The target is antibiotic biosynthesis monooxygenase from Paracoccaceae.

Target sequence: MPYVISHFFPAGTAAQYEAAMRAMNGALGRIPEGQIAHVAGPVPGGFQVIAIQESKDSWDRFMTEVFAPLMGRGIKGGFTAPPTELAFEATHFYR

Starting nanobody binder, numbered sequentially: QVQLQESGGGLVQAGGSLRLSCAASGSITSINSMGWYRQAPGKQRELVAVIVKKYTKYADSVKGRFTISRDNAKNTVYLQMDSLRPEDTAVYYCNALQSGPVWRLYWGQGTQVTVSS

Predicted starting complex, target first:
Amino acid sequence: MPYVISHFFPAGTAAQYEAAMRAMNGALGRIPEGQIAHVAGPVPGGFQVIAIQESKDSWDRFMTEVFAPLMGRGIKGGFTAPPTELAFEATHFYR
Amino acid sequence: QVQLQESGGGLVQAGGSLRLSCAASGSITSINSMGWYRQAPGKQRELVAVIVKKYTKYADSVKGRFTISRDNAKNTVYLQMDSLRPEDTAVYYCNALQSGPVWRLYWGQGTQVTVSS
């Protein structure tokens, strides 16, 4: 079922988030295939990103196609510290 | 900490084959992805291949010639390189992305691949 990934970026900023999204998705506001929803915003101490994937499998695919390749090169202007992560399978999903 | 050790590099004639290995050791739980990058002199490090579970991605320049695979029991990733060309000459680096409360990225020391014409 849906797979939720929550990333907290210490000291992260909206500008860093936008740079990361442009590098990963080609444009701000574009949702990659296999992702249901994506929300992000400033929180105390940094920046929070939450993605809801169609499945854990779709997250593994995104990791392979997009995220892992970019980690090897880095993202200019992106987040400078690794995120903390909470990830889980959703047993309840309402819209 | 995770240590990555590459092996299998060397000198080979164009059209030949090599198999690179990269073994992960140390605190190896939750390694999410492993991959291969390469850097030729004077160039930026570039993706060669990456593997996450059953999914793989290749640089366009190596598709059909290189195959990445992973032995999870040995925490080892391999790169089978066939139909090698002089432009494949580079230092090949293994990396691993470890998931967890804080994500970490690890790099190996590199192994030289030299393809003579």
């Amino acid at each position: 079922m849906p797979y939720v990934i929550s990333h907290f970026f210490p000291a992260g900023t909206a500008a860093q988030y936008e740079a990361a999204m442009r590098a990963m998705n080609g444009a701000l506001g574009r949702i990659p295939e296999g992702q249901i929803a994506h929300v992000a915003g400033p929180v105390p101490g940094g920046f929070q990103v939450i993605a809801i994937q169609e499945s854990k499998d779709s997250w593994d695919r995104f990791m392979t196609e997009v995220f892992a390749p970019l980690m090897g090169r880095g993202i200019k202007g992106g987040f400078t510290a690794p995120p903390t992560e909470l990830a889980f399978e959703a047993t309840h999903f309402y819209r | 900490q995770v240590q990555l050790q590459e092996s299998g590099g060397g000198l080979v004639q164009a059209g030949g084959s090599l198999r690179l290995s990269c073994a992960a050791s140390g605190s190896i739980t939750s390694i999410n992805s492993m991959g291969w990058y390469r850097q030729a002199p004077g160039k930026q490090r570039e993706l060669v291949a990456v593997i996450v579970k059953k999914y793989t991605k290749y640089a366009d320049s190596v598709k059909g010639r290189f195959t990445i695979s992973r032995d999870n029991a040995k925490n080892t990733v391999y790169l089978q390189m066939d139909s090698l060309r002089p432009e494949d000459t580079a230092v090949y680096y293994c990396n691993a992305l470890q998931s967890g409360p804080v994500w970490r990225l690890y790099w190996g020391q590199g192994t030289q691949v030299t393809v003579s014409s």

Every structure and outcome here is a computed prediction, and no binding has been measured.

How would replacing the binder's Val50 with Glu, Tyr55 with Gln, Leu97 with Tyr and Leu105 with Val change its engagement with the target?

Prediction: Engagement weakens greatly. The original side chains meet the target's helical face, including Thr64, Phe67, Pro69 and Met71, and Tyr55 hydrogen-bonds to target Asp57. The mutant cannot be placed reliably, and no replacement can be blamed alone.

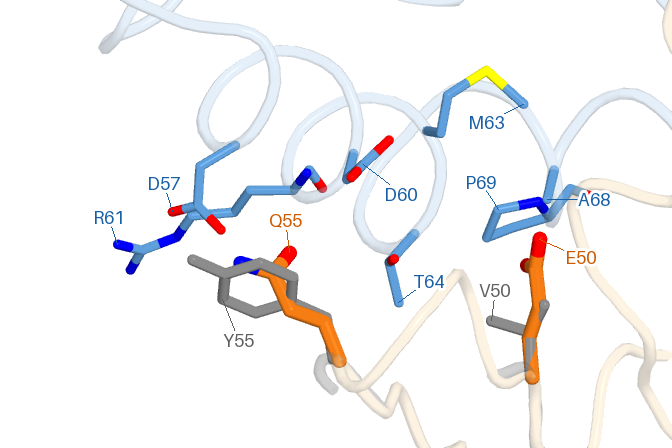
Tyr55 to Gln and Val50 to Glu, overlaid on the earlier pose near target Asp57, Thr64 and Pro69, with old side chains gray, new ones orange and target residues blue. The close-ups each come from a single predicted structure, whose polar contacts are dashed; the text counts only contacts that most of the models share.

Is the mutant with Val50 to Ile and Tyr55 to Asn affinity-enhancing, affinity-reducing or neutral?

Prediction: Roughly neutral, so the starting design remains the running best. Ile50 keeps target Pro69 and trades Thr64 for Ala68. Asn55 still meets target Arg61 and Thr64, but both it and binder Lys54 lose their hold on Asp57, apparently at little cost.

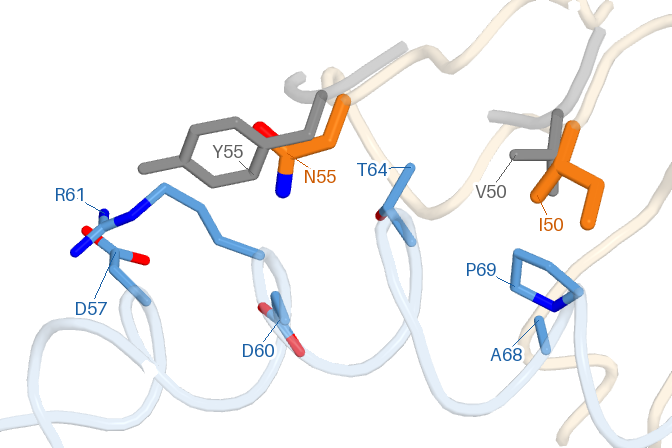
Tyr55 to Asn and Val50 to Ile, with target Asp57, Arg61, Thr64 and Pro69.

Does Val102 to Ile compromise binding?

Prediction: No, binding is about the same. The valine, in CDR3, rests against target Pro82, whereas isoleucine only grazes Pro82, Pro83 and Thr84. Binder Lys57 gains contact with target Thr64, but the mutant is not kept.

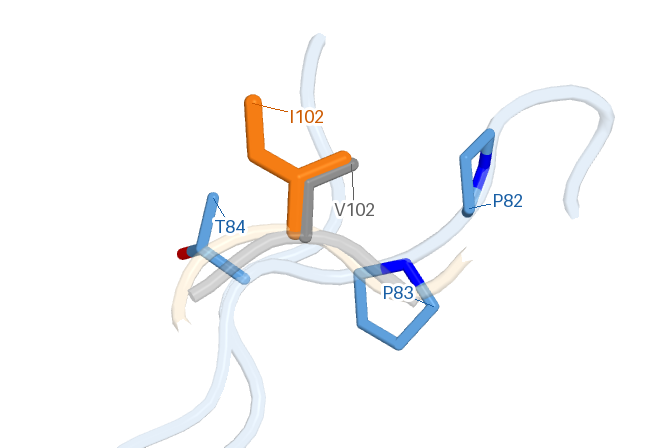
Val102 to Ile, with target Pro82, Pro83 and Thr84.

Are Tyr55 to Thr and Lys57 to His expected to enhance or reduce affinity?

Prediction: They reduce it sharply, leaving no dependable pose. In CDR2, Tyr55 lies across target Asp57, Asp60, Arg61 and Thr64, while Lys57 forms a salt bridge with target Glu65. Shortening both side chains may remove too much support at once.

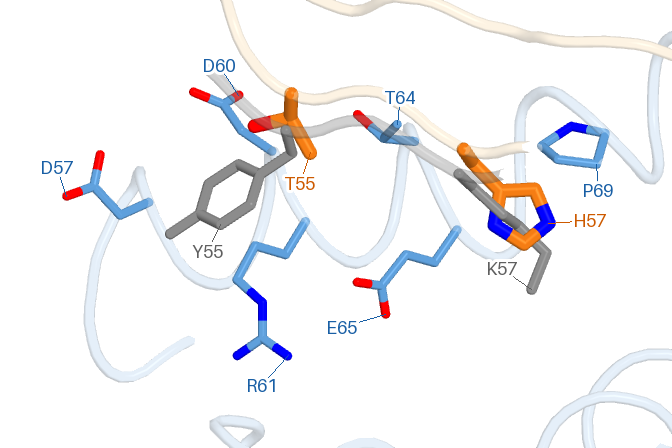
Tyr55 to Thr and Lys57 to His, with target Asp57, Arg61, Glu65 and Pro69.

What would Asn32 to Gln and Lys57 to Arg do to engagement?

Prediction: They leave it essentially unchanged. The longer Gln32, in CDR1, firms up a faint contact with target Met63. Arg57 stays against target Glu65 and Pro69, exchanging the salt bridge for a hydrogen bond to the Glu65 backbone. Neither replacement is kept.

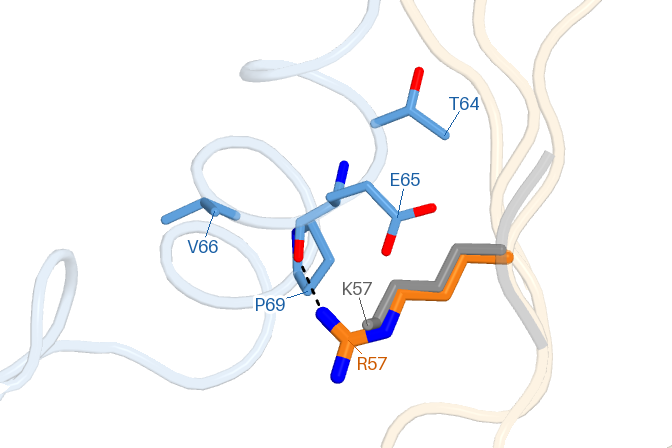
Lys57 to Arg, with target Thr64, Glu65 and Pro69.

How would you classify the mutant with Ser33 to Gln, Val50 to Leu, Thr56 to Leu and Leu105 to Phe?

Prediction: Affinity-reducing. Binder Ser33 and Thr56 only skim the target, while Val50 meets target Thr64 and Pro69, and Leu105 meets Met71. Every replacement adds bulk, so crowding is plausible, but the mutant's placement is too uncertain to tell.

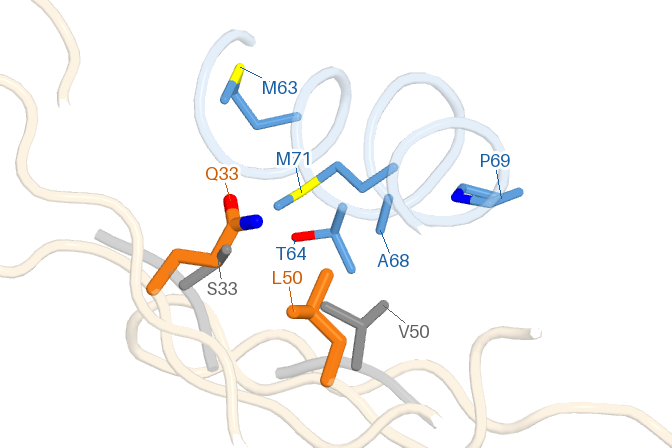
Val50 to Leu and Ser33 to Gln, with target Thr64, Ala68 and Pro69.

Is binding compromised by Asn32 to Leu and Val52 to Glu?

Prediction: Yes, it is, and no trustworthy pose emerges. Asn32 only brushes target Met63, but Val52 nestles against target Asp60, Met63 and Thr64. A glutamate there could be repelled by Asp60, although its effect is not isolated.

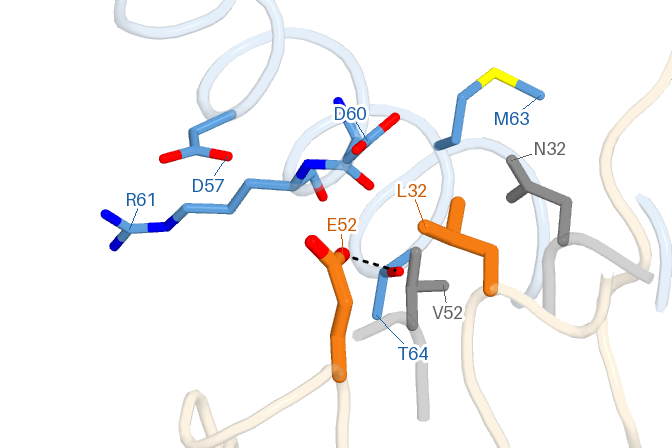
Val52 to Glu and Asn32 to Leu, with target Asp60, Met63 and Thr64.

Should we expect Val50 to Phe, Tyr55 to His, Thr56 to Tyr and Asn95 to Asp to raise or lower affinity?

Prediction: They lower it greatly. Val50 and Tyr55 sit against the target helix, while Thr56 lightly touches target Thr64 and Glu65, and Asn95 grazes Gly72. The new rings at 50 and 56 may not fit, but without a reliable pose the cause stays open.

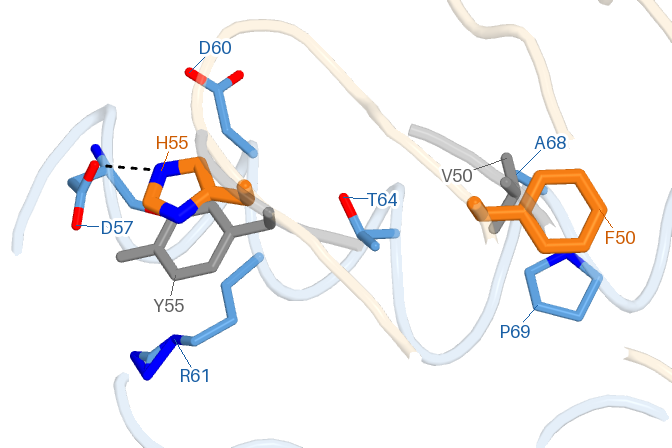
Tyr55 to His and Val50 to Phe, with target Asp57, Thr64 and Pro69.

How would Val50 to His, Val52 to Thr, Gly100 to Arg and Pro101 to Ser change engagement?

Prediction: It weakens. His50 shifts from target Thr64 toward Ala68. Thr52 gains a hydrogen bond to Thr64 but gives up Asp60 and Met63. Arg100 merely skims target Glu85, and Ser101 preserves the backbone bond to it. Binder Lys57 loses target Pro69 and its Glu65 salt bridge, so losses along the helix may outweigh the gains.

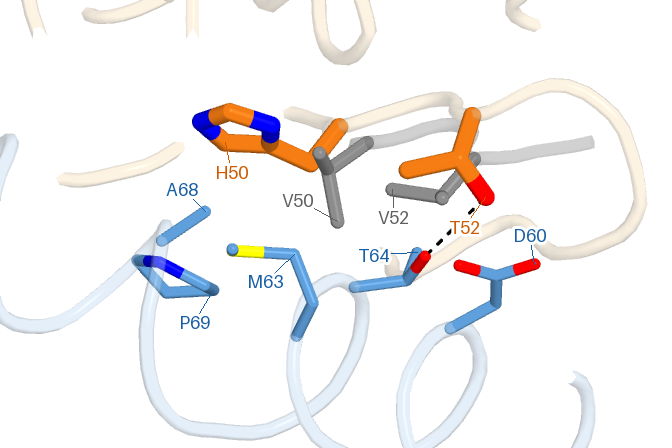
Val52 to Thr and Val50 to His, with target Asp60, Thr64 and Ala68.

Is the mutant with Tyr55 to Ser and Pro101 to Glu enhancing, reducing or neutral?

Prediction: Affinity-reducing, with no settled pose. Serine can cover little of the helix surface that Tyr55 occupies. Pro101 bonds to target Glu85 through its backbone, which glutamate could also do, though it brings a like charge nearby.

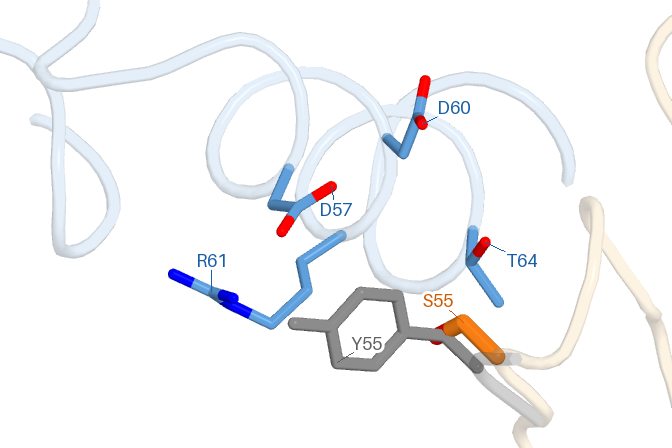
Tyr55 to Ser, with target Asp57, Asp60, Arg61 and Thr64.

Do Val50 to Gln and Lys54 to Thr compromise binding?

Prediction: No, binding stays about level. Gln50 lies against target Ala68 and Pro69, as isoleucine does. Thr54 abandons the salt bridge to target Asp57, suggesting that this bridge is dispensable. The starting design is still the running best.

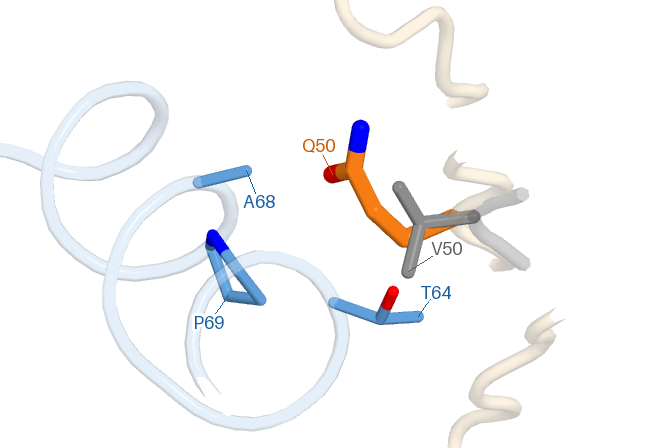
Val50 to Gln, with target Thr64, Ala68 and Pro69.

Are Tyr55 to Ser and Pro101 to Ile expected to be enhancing or reducing?

Prediction: Reducing, and the pose is uncertain. This time the residue beside target Glu85 is uncharged, yet the outcome matches the earlier Ser55 mutant. Suspicion falls on the shared serine, though both mutants also lose the proline.

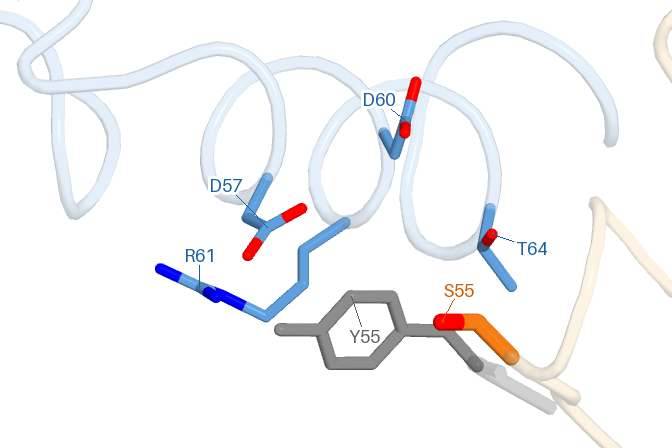
Tyr55 to Ser, beside target Asp57, Arg61 and Thr64.

How would Lys53 to Arg change engagement?

Prediction: It strengthens greatly, and this mutant becomes the running best. Lys53, in CDR2, sits near the like charge of target Lys56. Arginine does too, but it also forms a salt bridge with target Asp60, probably helped by its broad, far-reaching guanidinium group.

The framework contacts shift as well: binder Tyr37, Gln44 and Arg45 gain target Met71, Arg73 and Gly72, respectively. Tyr37 loses its bond to the target Pro69 backbone, Val52 leaves Met63, and Leu97 leaves Phe67. The gain may therefore reflect a reseated interface as well as the bridge.

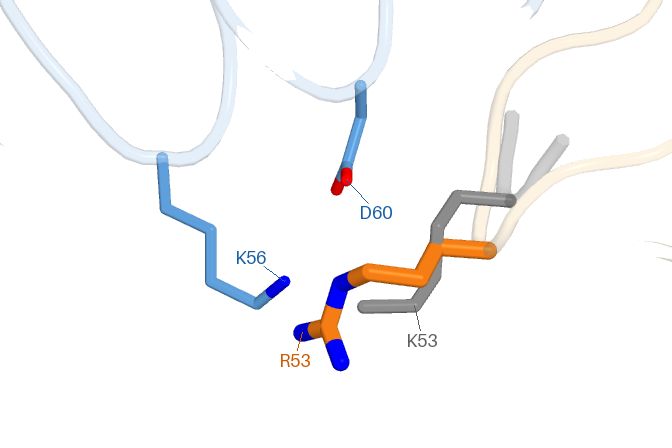
Lys53 to Arg, with target Lys56 and Asp60.

With Arg53 in place, how would you classify Val52 to Asn?

Prediction: About neutral, and it is not kept. Valine rests on target Asp60 and Thr64, whereas asparagine only brushes them and Met63. Binder Tyr55 loses a hydrogen bond to target Arg61, and Lys57 its Glu65 bridge, with little apparent penalty.

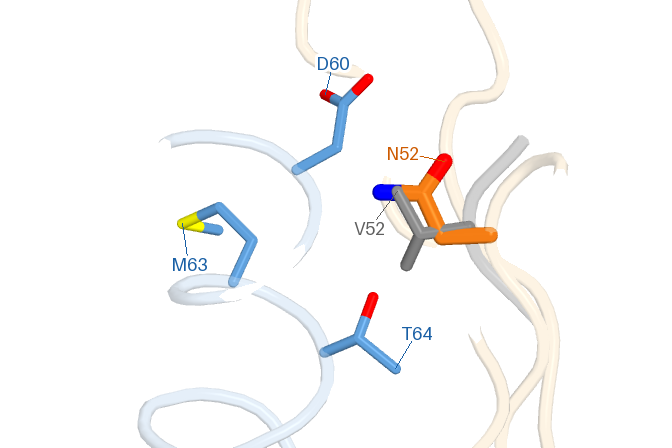
Val52 to Asn, with target Asp60, Met63 and Thr64.

Do Ser33 to Pro, Val52 to Asn, Tyr55 to His and Val102 to Thr compromise binding?

Prediction: They don't; they strengthen it, and all are carried forward. Asn52 now hydrogen-bonds to target Thr64 and the Asp60 backbone. His55 trades tyrosine's bond with target Arg61 for bonds to the side chain and backbone of Asp57. Pro33 edges up to target Met63 and Met71, and Thr102 settles against Pro82, while binder Lys57 loses its salt bridge.

Asn52 alone is neutral and His55 also appears in a much poorer mutant, so the benefit seems to depend on the combination.

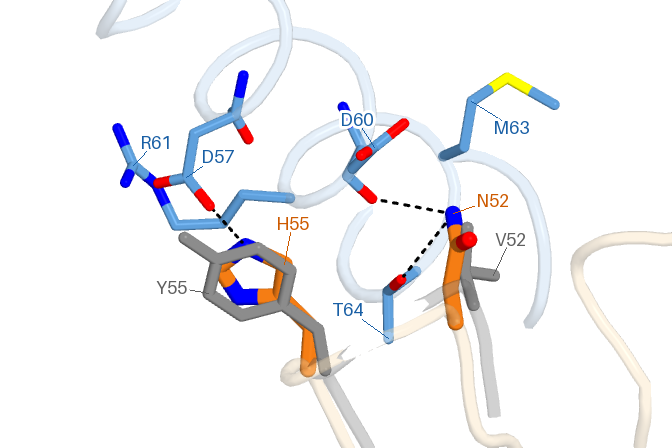
Tyr55 to His and Val52 to Asn, with target Asp57, Asp60 and Thr64.

Should Thr29 to Phe and Ser99 to Thr enhance or reduce affinity?

Prediction: They enhance it, giving a new running best. Position 29 has no lasting target contact before or after, and position 99 still only grazes target Glu85. Binder Trp107 regains target Gly72, but the contacts do not really explain the improvement.

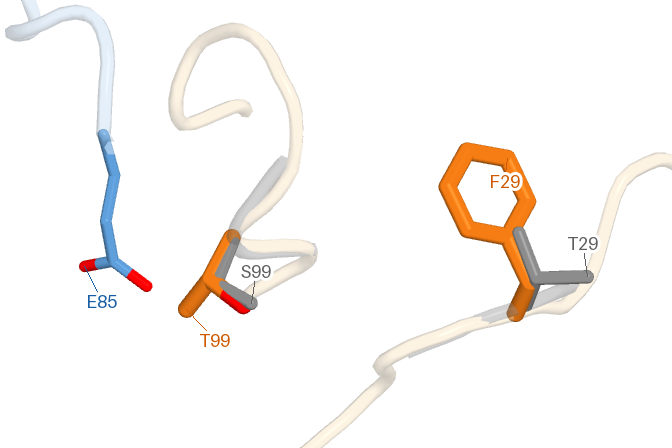
Ser99 to Thr and Thr29 to Phe, with target Glu85.

What would Thr102 to Leu and Trp103 to Lys do to engagement?

Prediction: They weaken it. Leu102 still meets target Pro82. Lys103 keeps the backbone bond to target Pro83 and forms a salt bridge with Glu85, but loses the tryptophan's contacts with His7, Met63 and Phe67. Binder Val50 and His55 also loosen slightly. A charge pair probably cannot make up for that broad aromatic surface.

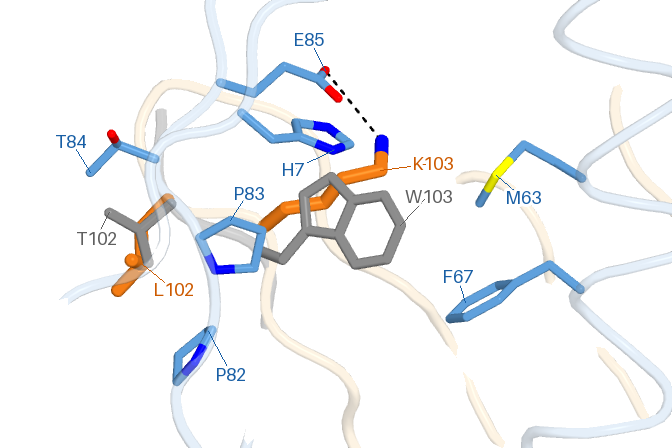
Trp103 to Lys and Thr102 to Leu, with target His7, Met63, Phe67, Pro82 and Glu85.

Is His55 to Phe enhancing, reducing or neutral?

Prediction: Close to neutral, so histidine stays. Phenylalanine forfeits the hydrogen bonds to target Asp57 but lies against that residue, Asp60, Arg61 and Thr64. Binder Thr102 also picks up target Thr84. Covering this patch seems able to stand in for bonding to it.

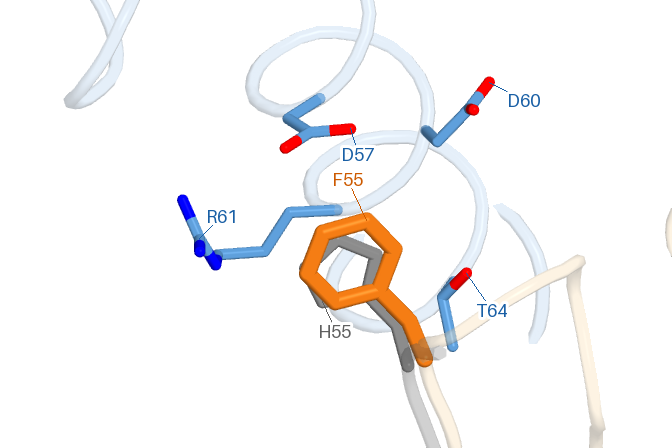
His55 to Phe, with target Asp57, Asp60, Arg61 and Thr64.

Does Pro101 to Glu compromise binding?

Prediction: No, binding is essentially intact, and the running best is unchanged. The hydrogen bond to target Glu85 joins backbone to backbone and survives the replacement. This further implicates Ser55 in the earlier mutant containing Glu101, although the background now differs.

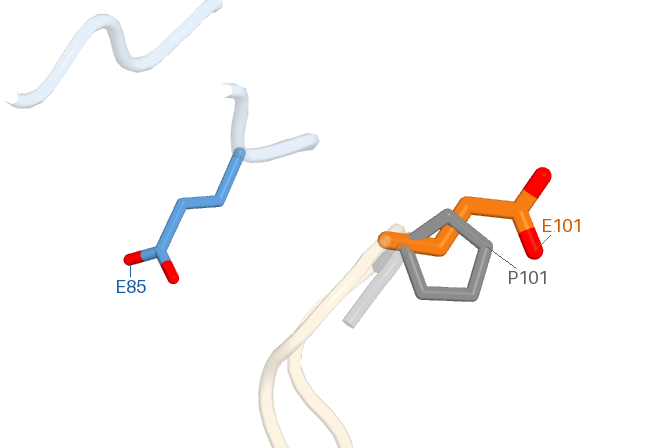
Pro101 to Glu, with target Glu85.

The overall best design, predicted to bind far better than the start and with a confidently modelled interface, carries Thr29 to Phe, Ser33 to Pro, Val52 to Asn, Lys53 to Arg, Tyr55 to His, Ser99 to Thr and Val102 to Thr.

Final sequence: QVQLQESGGGLVQAGGSLRLSCAASGSIFSINPMGWYRQAPGKQRELVAVINRKHTKYADSVKGRFTISRDNAKNTVYLQMDSLRPEDTAVYYCNALQTGPTWRLYWGQGTQVTVSS

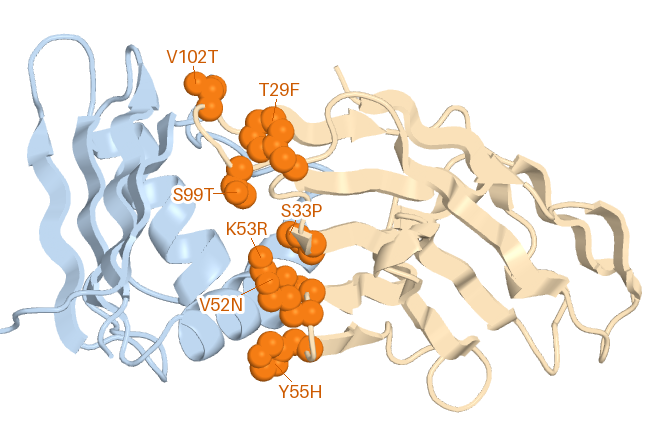
The final complex, with the target pale blue, the binder pale orange and side chains that differ from the start as orange spheres.

So what does this target want? Along its helix, the predictions favor arginine at binder position 53 to pair with target Asp60, the clearest single gain. They favor a ring at 55 across target Asp57 to Thr64, although asparagine is tolerated in one mutant. Asn52 supplies hydrogen bonds in the right company, and position 50 accepts valine, isoleucine or glutamine near target Ala68 and Pro69.

In CDR3, they favor tryptophan at 103 against target His7, Met63 and Phe67, with the binder backbone at 101 and 103 bonding to target Glu85 and Pro83. The side chains at 101 and 102 appear more forgiving. Binder Tyr37, Gln44, Arg45, Leu105 and Trp107 cover target Met71 to Arg73.

The predictions argue against serine or threonine at binder position 55, glutamate at 50 or 52, rings at 50 and lysine at 103, though each of these is seen only alongside other replacements.